The binder, a nanobody, covered a surface of a Bacteroidota ferredoxin where helix and strand residues meet several loops, mixing hydrophobic side chains with charged and polar groups. All structures and binding outcomes described here came from computation, not measurement.

Target sequence: MHLFLCNGGSCKAKGAEESTLRIRSLLSEKGISDRVHTTITLCNGRCNDGPVVISQPDGIWFKEITADACMAFVNSYIMNGETPESIRLYKYGDAVVNTAEIKVGKAQVKKTK

Starting nanobody, numbered sequentially along the chain: QVQLVESGGGLVQAEGSLRLSCLVSGDYFSAYAMGWYRQAPGKQREFVARINKYDITEYADSVRGRFTISKDNSKKTLYLQMGSLQPEDTAVYYCRLNSYDSYWGQGTQVTVSS

Here is the predicted structure of the unmutated complex.
Amino acid sequence: MHLFLCNGGSCKAKGAEESTLRIRSLLSEKGISDRVHTTITLCNGRCNDGPVVISQPDGIWFKEITADACMAFVNSYIMNGETPESIRLYKYGDAVVNTAEIKVGKAQVKKTK
Amino acid sequence: QVQLVESGGGLVQAEGSLRLSCLVSGDYFSAYAMGWYRQAPGKQREFVARINKYDITEYADSVRGRFTISKDNSKKTLYLQMGSLQPEDTAVYYCRLNSYDSYWGQGTQVTVSS
């Protein structure tokens, strides 16, 4: 399993650095640091849903993985494959990547002459 | 798509043994936690045993020491070895694969006679 831990500005403001430390500590405590690789990333375009965690190869994006949510996230998802709906953003293969609970990114304004 | 097919249920005398099997179709067998649940008549489905992808096992207190969960990745098969069976173990036993869309088998009947 490979986790991408968003640490872009908005996710950091919502506590992503602490969440990163807690997730890595929990993986070590459970003896699975050699089975779950973590990568810190910059912004992944989900500014309002942070802290965002992306899991591969499952292709699942998780929202609101705050420091307080890390233990439940590791115990339910990492250890046992459960994907609580309250923290789901998107799964690869879904027909729609944006739901009513997910805010879209900002459009890039094209400069005029 | 994943399908789960249980087998190995049947009628057995108290103190006897049975081995349940769950054959998994699809490419996801080794990537997920898998487990056994059971449902007796008039009762809610209850957890029996689970093995996760790190081979860490968990058992309900009522079966600990009597039941052993295992898997064979090459055969894509989950097993439940049930020993020292009692009438209270009588139930339909279900195989479950924990994933984004959780998958269940159809169940296999286990009946333990006194």

The starting nanobody was the first working design. Round 1 tested N52Y+Y54D in CDR2, where Asn52 hydrogen-bonded to the target's Met79 backbone, and Tyr54 lay against target Ile32, Arg35 and Val36 and bonded to the Ile78 backbone. Predicted affinity fell sharply, and the model could not place the variant reliably. Crowding at 52 or a charge among hydrophobic groups at 54 could have been responsible.

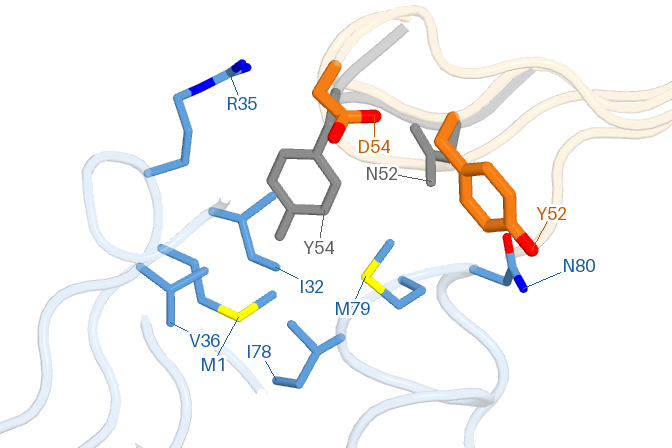
N52Y+Y54D laid onto the earlier pose near target Ile32, Arg35, Val36 and Met79, with old side chains gray, new ones orange and target residues blue. The close-ups each come from a single predicted structure, whose polar contacts are dashed; the description keeps to bonds found in a majority of the models.

Round 2 made the replacement Y32D in CDR1, removing a tyrosine that hydrogen-bonded to target Asp58. The variant ranked lower. Its pose was uncertain, but repulsion between the two aspartates was a plausible cause.

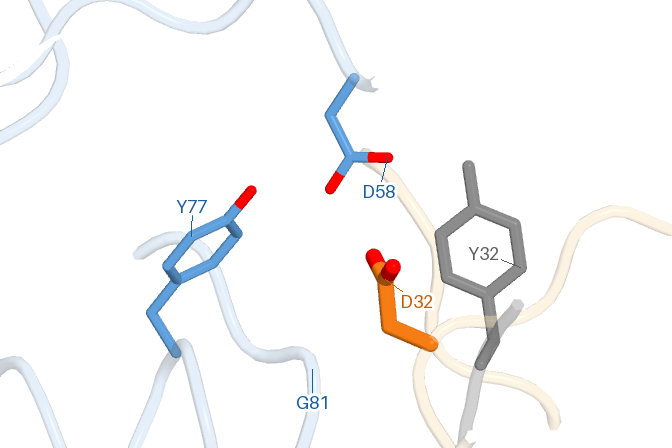
Y32D with target Asp58, Tyr77 and Gly81.

In round 3, R96H replaced the CDR3 arginine that formed a salt bridge with target Glu82. Predicted affinity was about the same, and the working design stood. His96 made no steady contact. Binder Tyr32 gained contacts with target Met1 and Tyr77, while binder Asn98 and Tyr100 lost some of theirs. The salt bridge appeared dispensable.

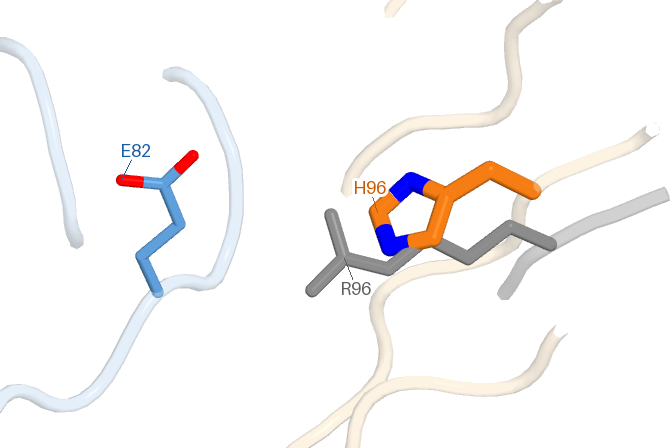
R96H with target Glu82.

Round 4 tried K53T at a CDR2 lysine whose backbone hydrogen-bonded to target Arg35. By the model, this variant was far less likely to bind, and no dependable pose emerged. Threonine can offer the same backbone bond, so the contacts did not explain the drop.

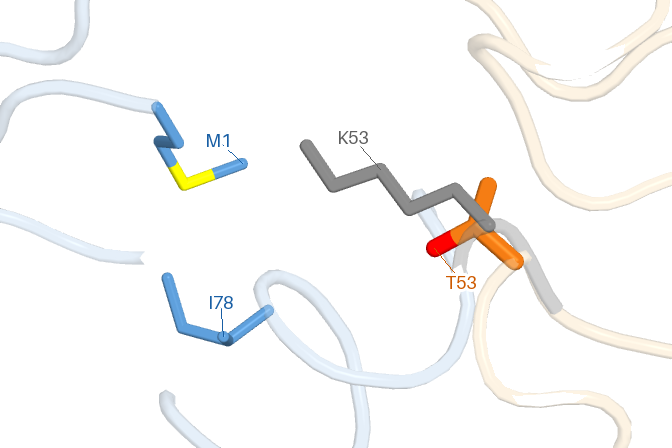
K53T with target Met1 and Ile78.

Round 5 combined A33S+K53V+Y54F. Ala33 in CDR1 rested on target Asn80, while Lys53 and Tyr54 both engaged the target around Arg35. The combination came out behind in the prediction, without a clear binding geometry. A hydroxyl at 33 might have fitted poorly, but no replacement could be singled out.

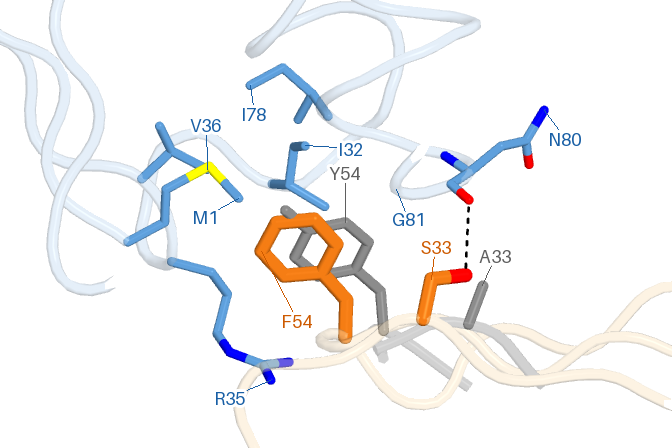
Y54F and A33S with target Ile32, Arg35, Val36 and Asn80.

Round 6 introduced F29S+Y32S+Y54F. Phe29 in CDR1 had no steady contact, Tyr32 bonded to target Asp58, and Tyr54 lay by target Ile32, Arg35 and Val36. The variant scored above the start and became the working design. Ser29 remained free of the target, Ser32 touched target Gly81, and Asn98 lost its bond to target Glu82. Phe54 kept tyrosine's neighbours, added packing with target Met1 and Ile78, and bonded through its backbone to Arg35. A plain aromatic ring may have suited this largely hydrophobic patch, although the credit could not be divided.

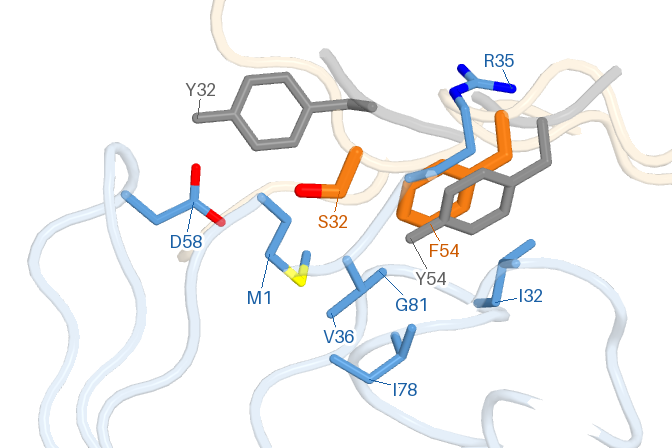
Y54F and Y32S with target Met1, Ile32, Arg35, Val36, Ile78 and Gly81.

Round 7 tested K53N+F54Y+Y100T. Lys53 by now also formed a salt bridge with target Asp58, and Phe54 occupied the hydrophobic patch. Tyr100 in CDR3 lay against target Ile60, Thr83, Arg88 and Lys91, with backbone bonds to Thr83 and Arg88. The trio ranked far lower and could not be positioned with confidence. Threonine was probably too small to cover the same surface, though the CDR2 changes may have contributed.

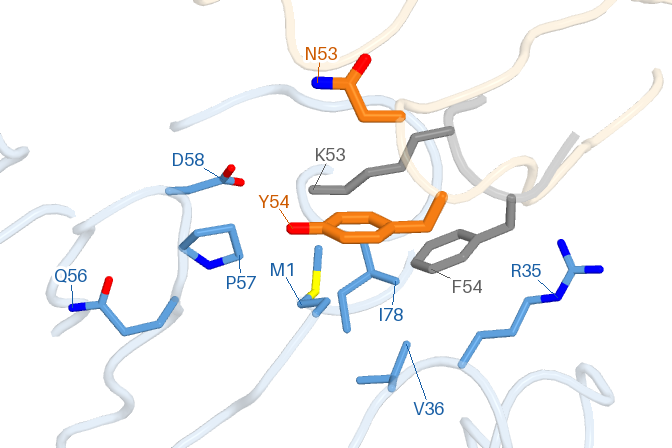
F54Y and K53N with target Met1, Arg35, Val36, Asp58 and Ile78.

In round 8, R50Q+F54N replaced both the CDR2 arginine that lay against and hydrogen-bonded to target Asn80 and the ring in the patch around target Ile32. Predicted affinity dropped steeply, leaving the pose unresolved. Like aspartate before it, asparagine at 54 likely offered too little hydrophobic surface, and the shorter Gln50 may not have reached its partner.

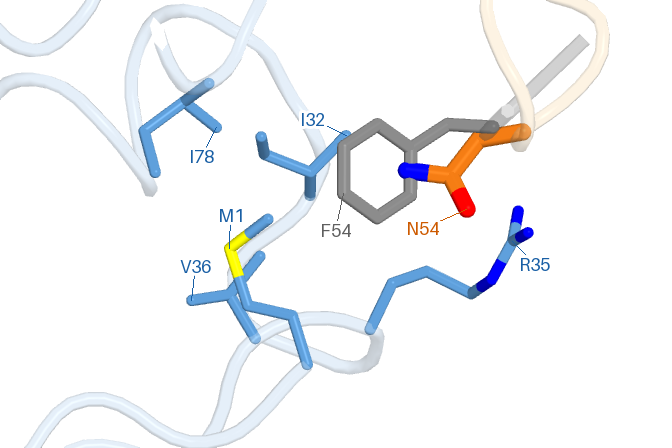
F54N laid onto the earlier pose among target Met1, Ile32, Arg35, Val36 and Ile78.

Round 9 returned to the salt bridge between binder Arg96 and target Glu82 with R96T. The variant came out roughly level in the prediction and was not adopted. Thr96 made no lasting contact, and the rest of the interface held. As with histidine, the result suggested that this ion pair added little, perhaps because water competed for both charges.

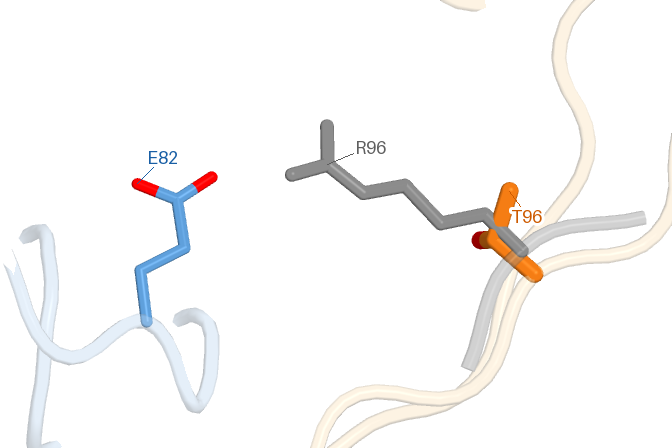
R96T with target Glu82.

Round 10 changed the asparagine bonded to the target's Met79 backbone, through N52L alone. The variant scored below the working design, and its placement was doubtful. Leucine is similar in size but has no polar group, so the missing hydrogen bond was the likely cost.

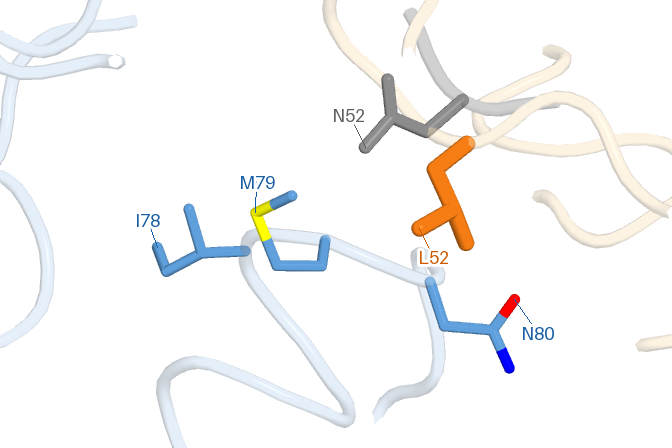
N52L with target Ile78, Met79 and Asn80.

Round 11 tried S99V at a CDR3 serine that only grazed target Gly81 and Thr83. The variant was less likely to bind, by the model. Val99 found no steady partner, and neighbouring Tyr100 lost its packing on target Thr83. The branched side chain may have shifted the loop.

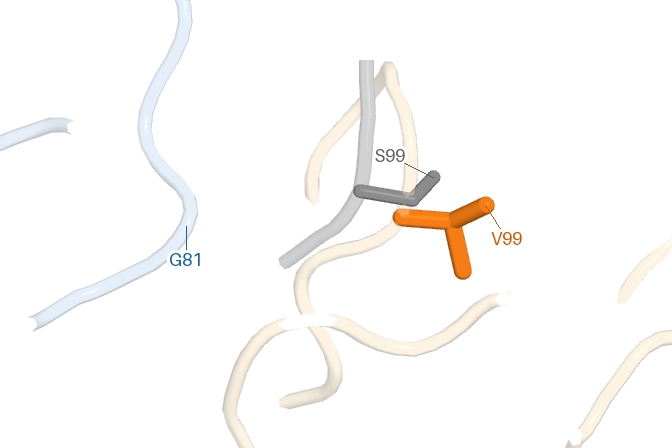
S99V with target Gly81.

Round 12 combined I56T+R96S+N98Y. Ile56 in CDR2 leaned on target Met79, Arg96 paired with target Glu82, and Asn98 bonded to the target's Asn80 backbone while lying against Gly81. The variant came out far behind in the prediction, with no trustworthy pose. Since position 96 had tolerated two replacements, a bulky Tyr98 or a less hydrophobic Thr56 was the likelier cause.

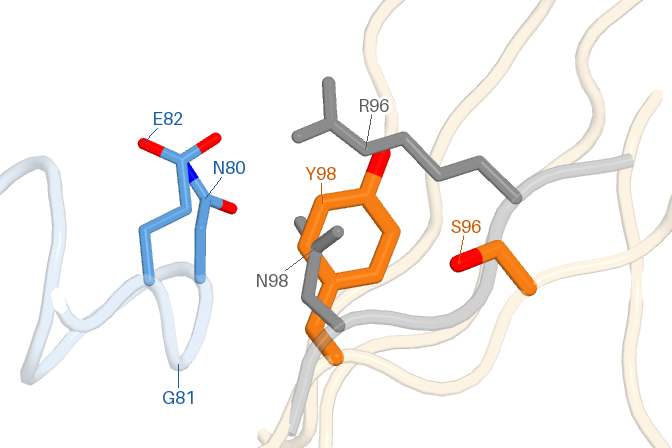
N98Y and R96S with target Asn80, Gly81 and Glu82.

In round 13, N52D+Y100N altered the partner of the target's Met79 backbone and the ring spanning target Ile60, Thr83, Arg88 and Lys91. Predicted affinity fell a long way, and the model did not settle on a pose. Aspartate lacks asparagine's side-chain hydrogen-bond donor, and Asn100 lacked the ring's breadth, so either could have mattered.

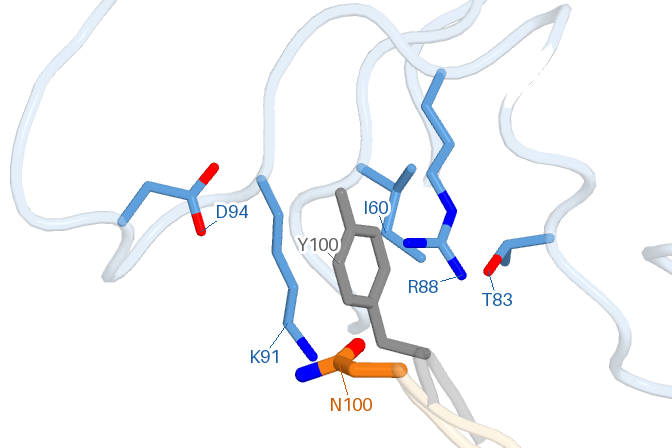
Y100N laid onto the earlier pose by target Ile60, Thr83, Arg88 and Lys91.

Round 14 tested I56F+D101L, where Ile56 contacted target Met79 and Asp101 in CDR3 just brushed target Arg88. The pair ranked lower, and its geometry was uncertain. Phenylalanine may have been too large, or leucine may have forfeited an attraction to the arginine.

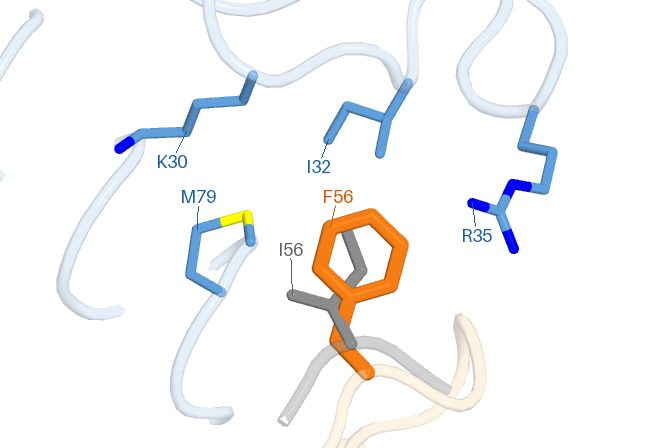
I56F with target Lys30, Ile32, Arg35 and Met79.

Round 15 made K53V on its own, at the lysine with a backbone bond to target Arg35 and a salt bridge to Asp58. Predicted affinity rose, and the replacement entered the working design. Val53 had no steady contact, but binder Ser29 now lay against target Asp58, and binder Ser30 bonded to it through backbone and side chain. Ser32 lost its packing on target Gly81, and Tyr100 its backbone bond to target Thr83. Removing the lysine may have freed Asp58 for CDR1. That could not be the whole story, since threonine, asparagine and even valine had appeared here in lower-ranked variants, so the side chain and its sequence context probably both mattered.

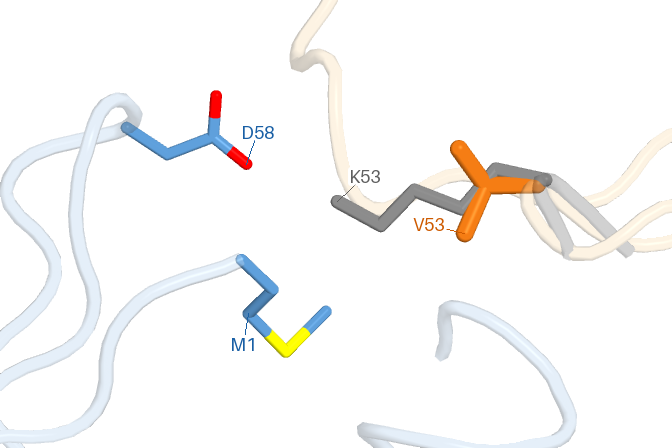
K53V with target Met1 and Asp58.

Round 16 introduced S29H+S32Y, with Ser29 resting on target Asp58 and Ser32 only skimming target Gly81. This variant was more likely to bind, by the model, and became the working design. His29 reached both Asp58 and Ile60 of the target, whereas the restored Tyr32 only grazed target Met79, Asn80 and Gly81. Binder Ser30 gained contact with target Pro57, and a backbone bond to target Gly81 passed from Ser99 to Tyr100. Histidine's polar ring plausibly suited a spot that was part acidic and part hydrophobic, though its effect was not isolated.

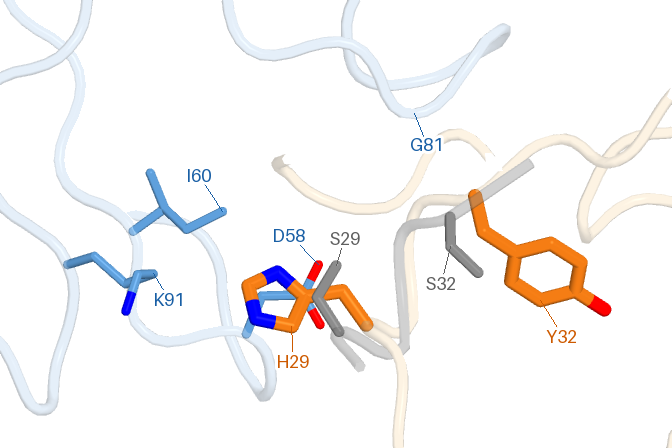
S29H+S32Y with target Asp58, Ile60, Gly81 and Lys91.

Round 17 tested S30Y+Y100R. Ser30 touched target Pro57 and bonded to Asp58, and Tyr100 still spanned target Ile60, Thr83, Arg88 and Lys91. The variant scored far below the working design and had no credible pose. Tyrosine may have crowded the Asp58 site, and arginine would have brought a positive charge beside two basic target residues.

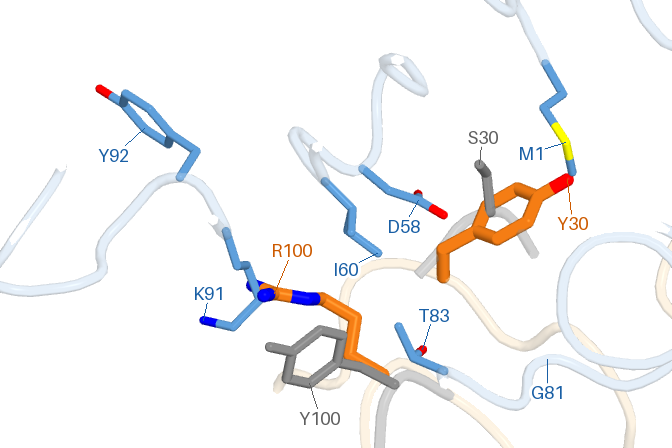
Y100R and S30Y laid onto the earlier pose near target Asp58, Ile60, Thr83 and Lys91.

In round 18, H29S+D101G replaced the histidine lying on target Asp58 and Ile60 and the aspartate that by then formed a salt bridge with target Arg88. The pair came out behind in the prediction. Ser29 kept only a glancing contact with Asp58, and Gly101 had no steady one. Either loss could have accounted for the decline.

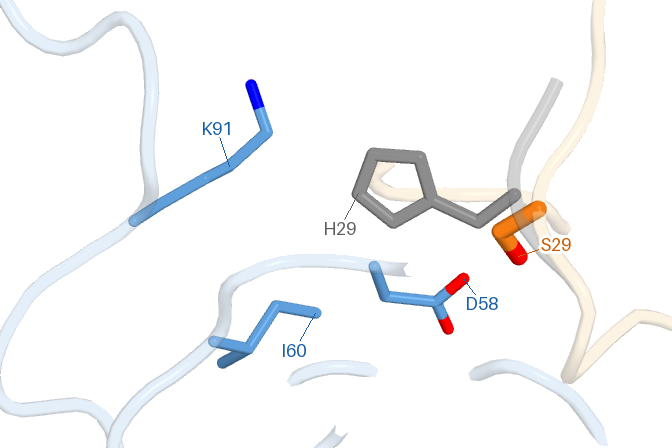
H29S with target Asp58, Ile60 and Lys91.

The best design overall was that of round 16, which differed from the start by F29H+K53V+Y54F. It ranked far higher than the start, and its predicted interface was moderately confident.

Final sequence: QVQLVESGGGLVQAEGSLRLSCLVSGDYHSAYAMGWYRQAPGKQREFVARINVFDITEYADSVRGRFTISKDNSKKTLYLQMGSLQPEDTAVYYCRLNSYDSYWGQGTQVTVSS

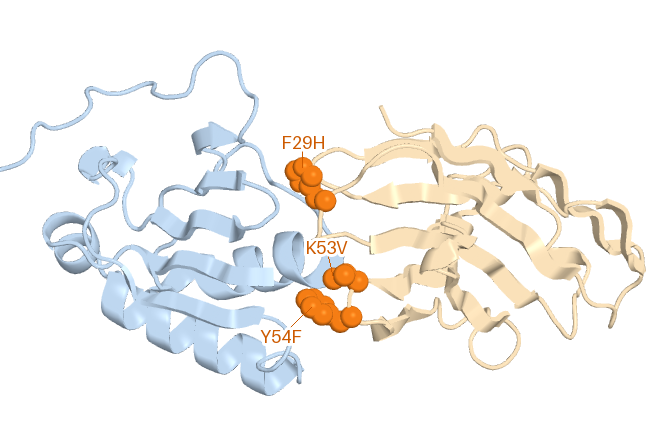
The final complex, with the target pale blue, the binder pale orange and side chains that differ from the start as orange spheres.

The predictions favored two aromatic anchors on the binder: Phe54 in the patch formed by target Ile32, Arg35, Val36 and Ile78, and Tyr100 across target Ile60, Thr83, Arg88 and Lys91, with acidic Asp101 beside Arg88. Along the target's Met79 to Glu82 stretch, they favored hydrogen bonding from binder Arg50, Asn52 and Asn98, with small Ala33 and aliphatic Ile56 for packing. Target Asp58 was best met by binder His29, Ser30 and the Ala31 backbone, with valine at 53 in this setting. Position 96 tolerated the loss of its charge.

Single replacements argued against an acid at binder position 32, leucine at 52, threonine at 53 and valine at 99. On the weaker evidence of combined replacements, the predictions also disfavored small polar or charged side chains at 54 and 100, bulky rings at 30, 52, 56 and 98, and removal of the acid at 101.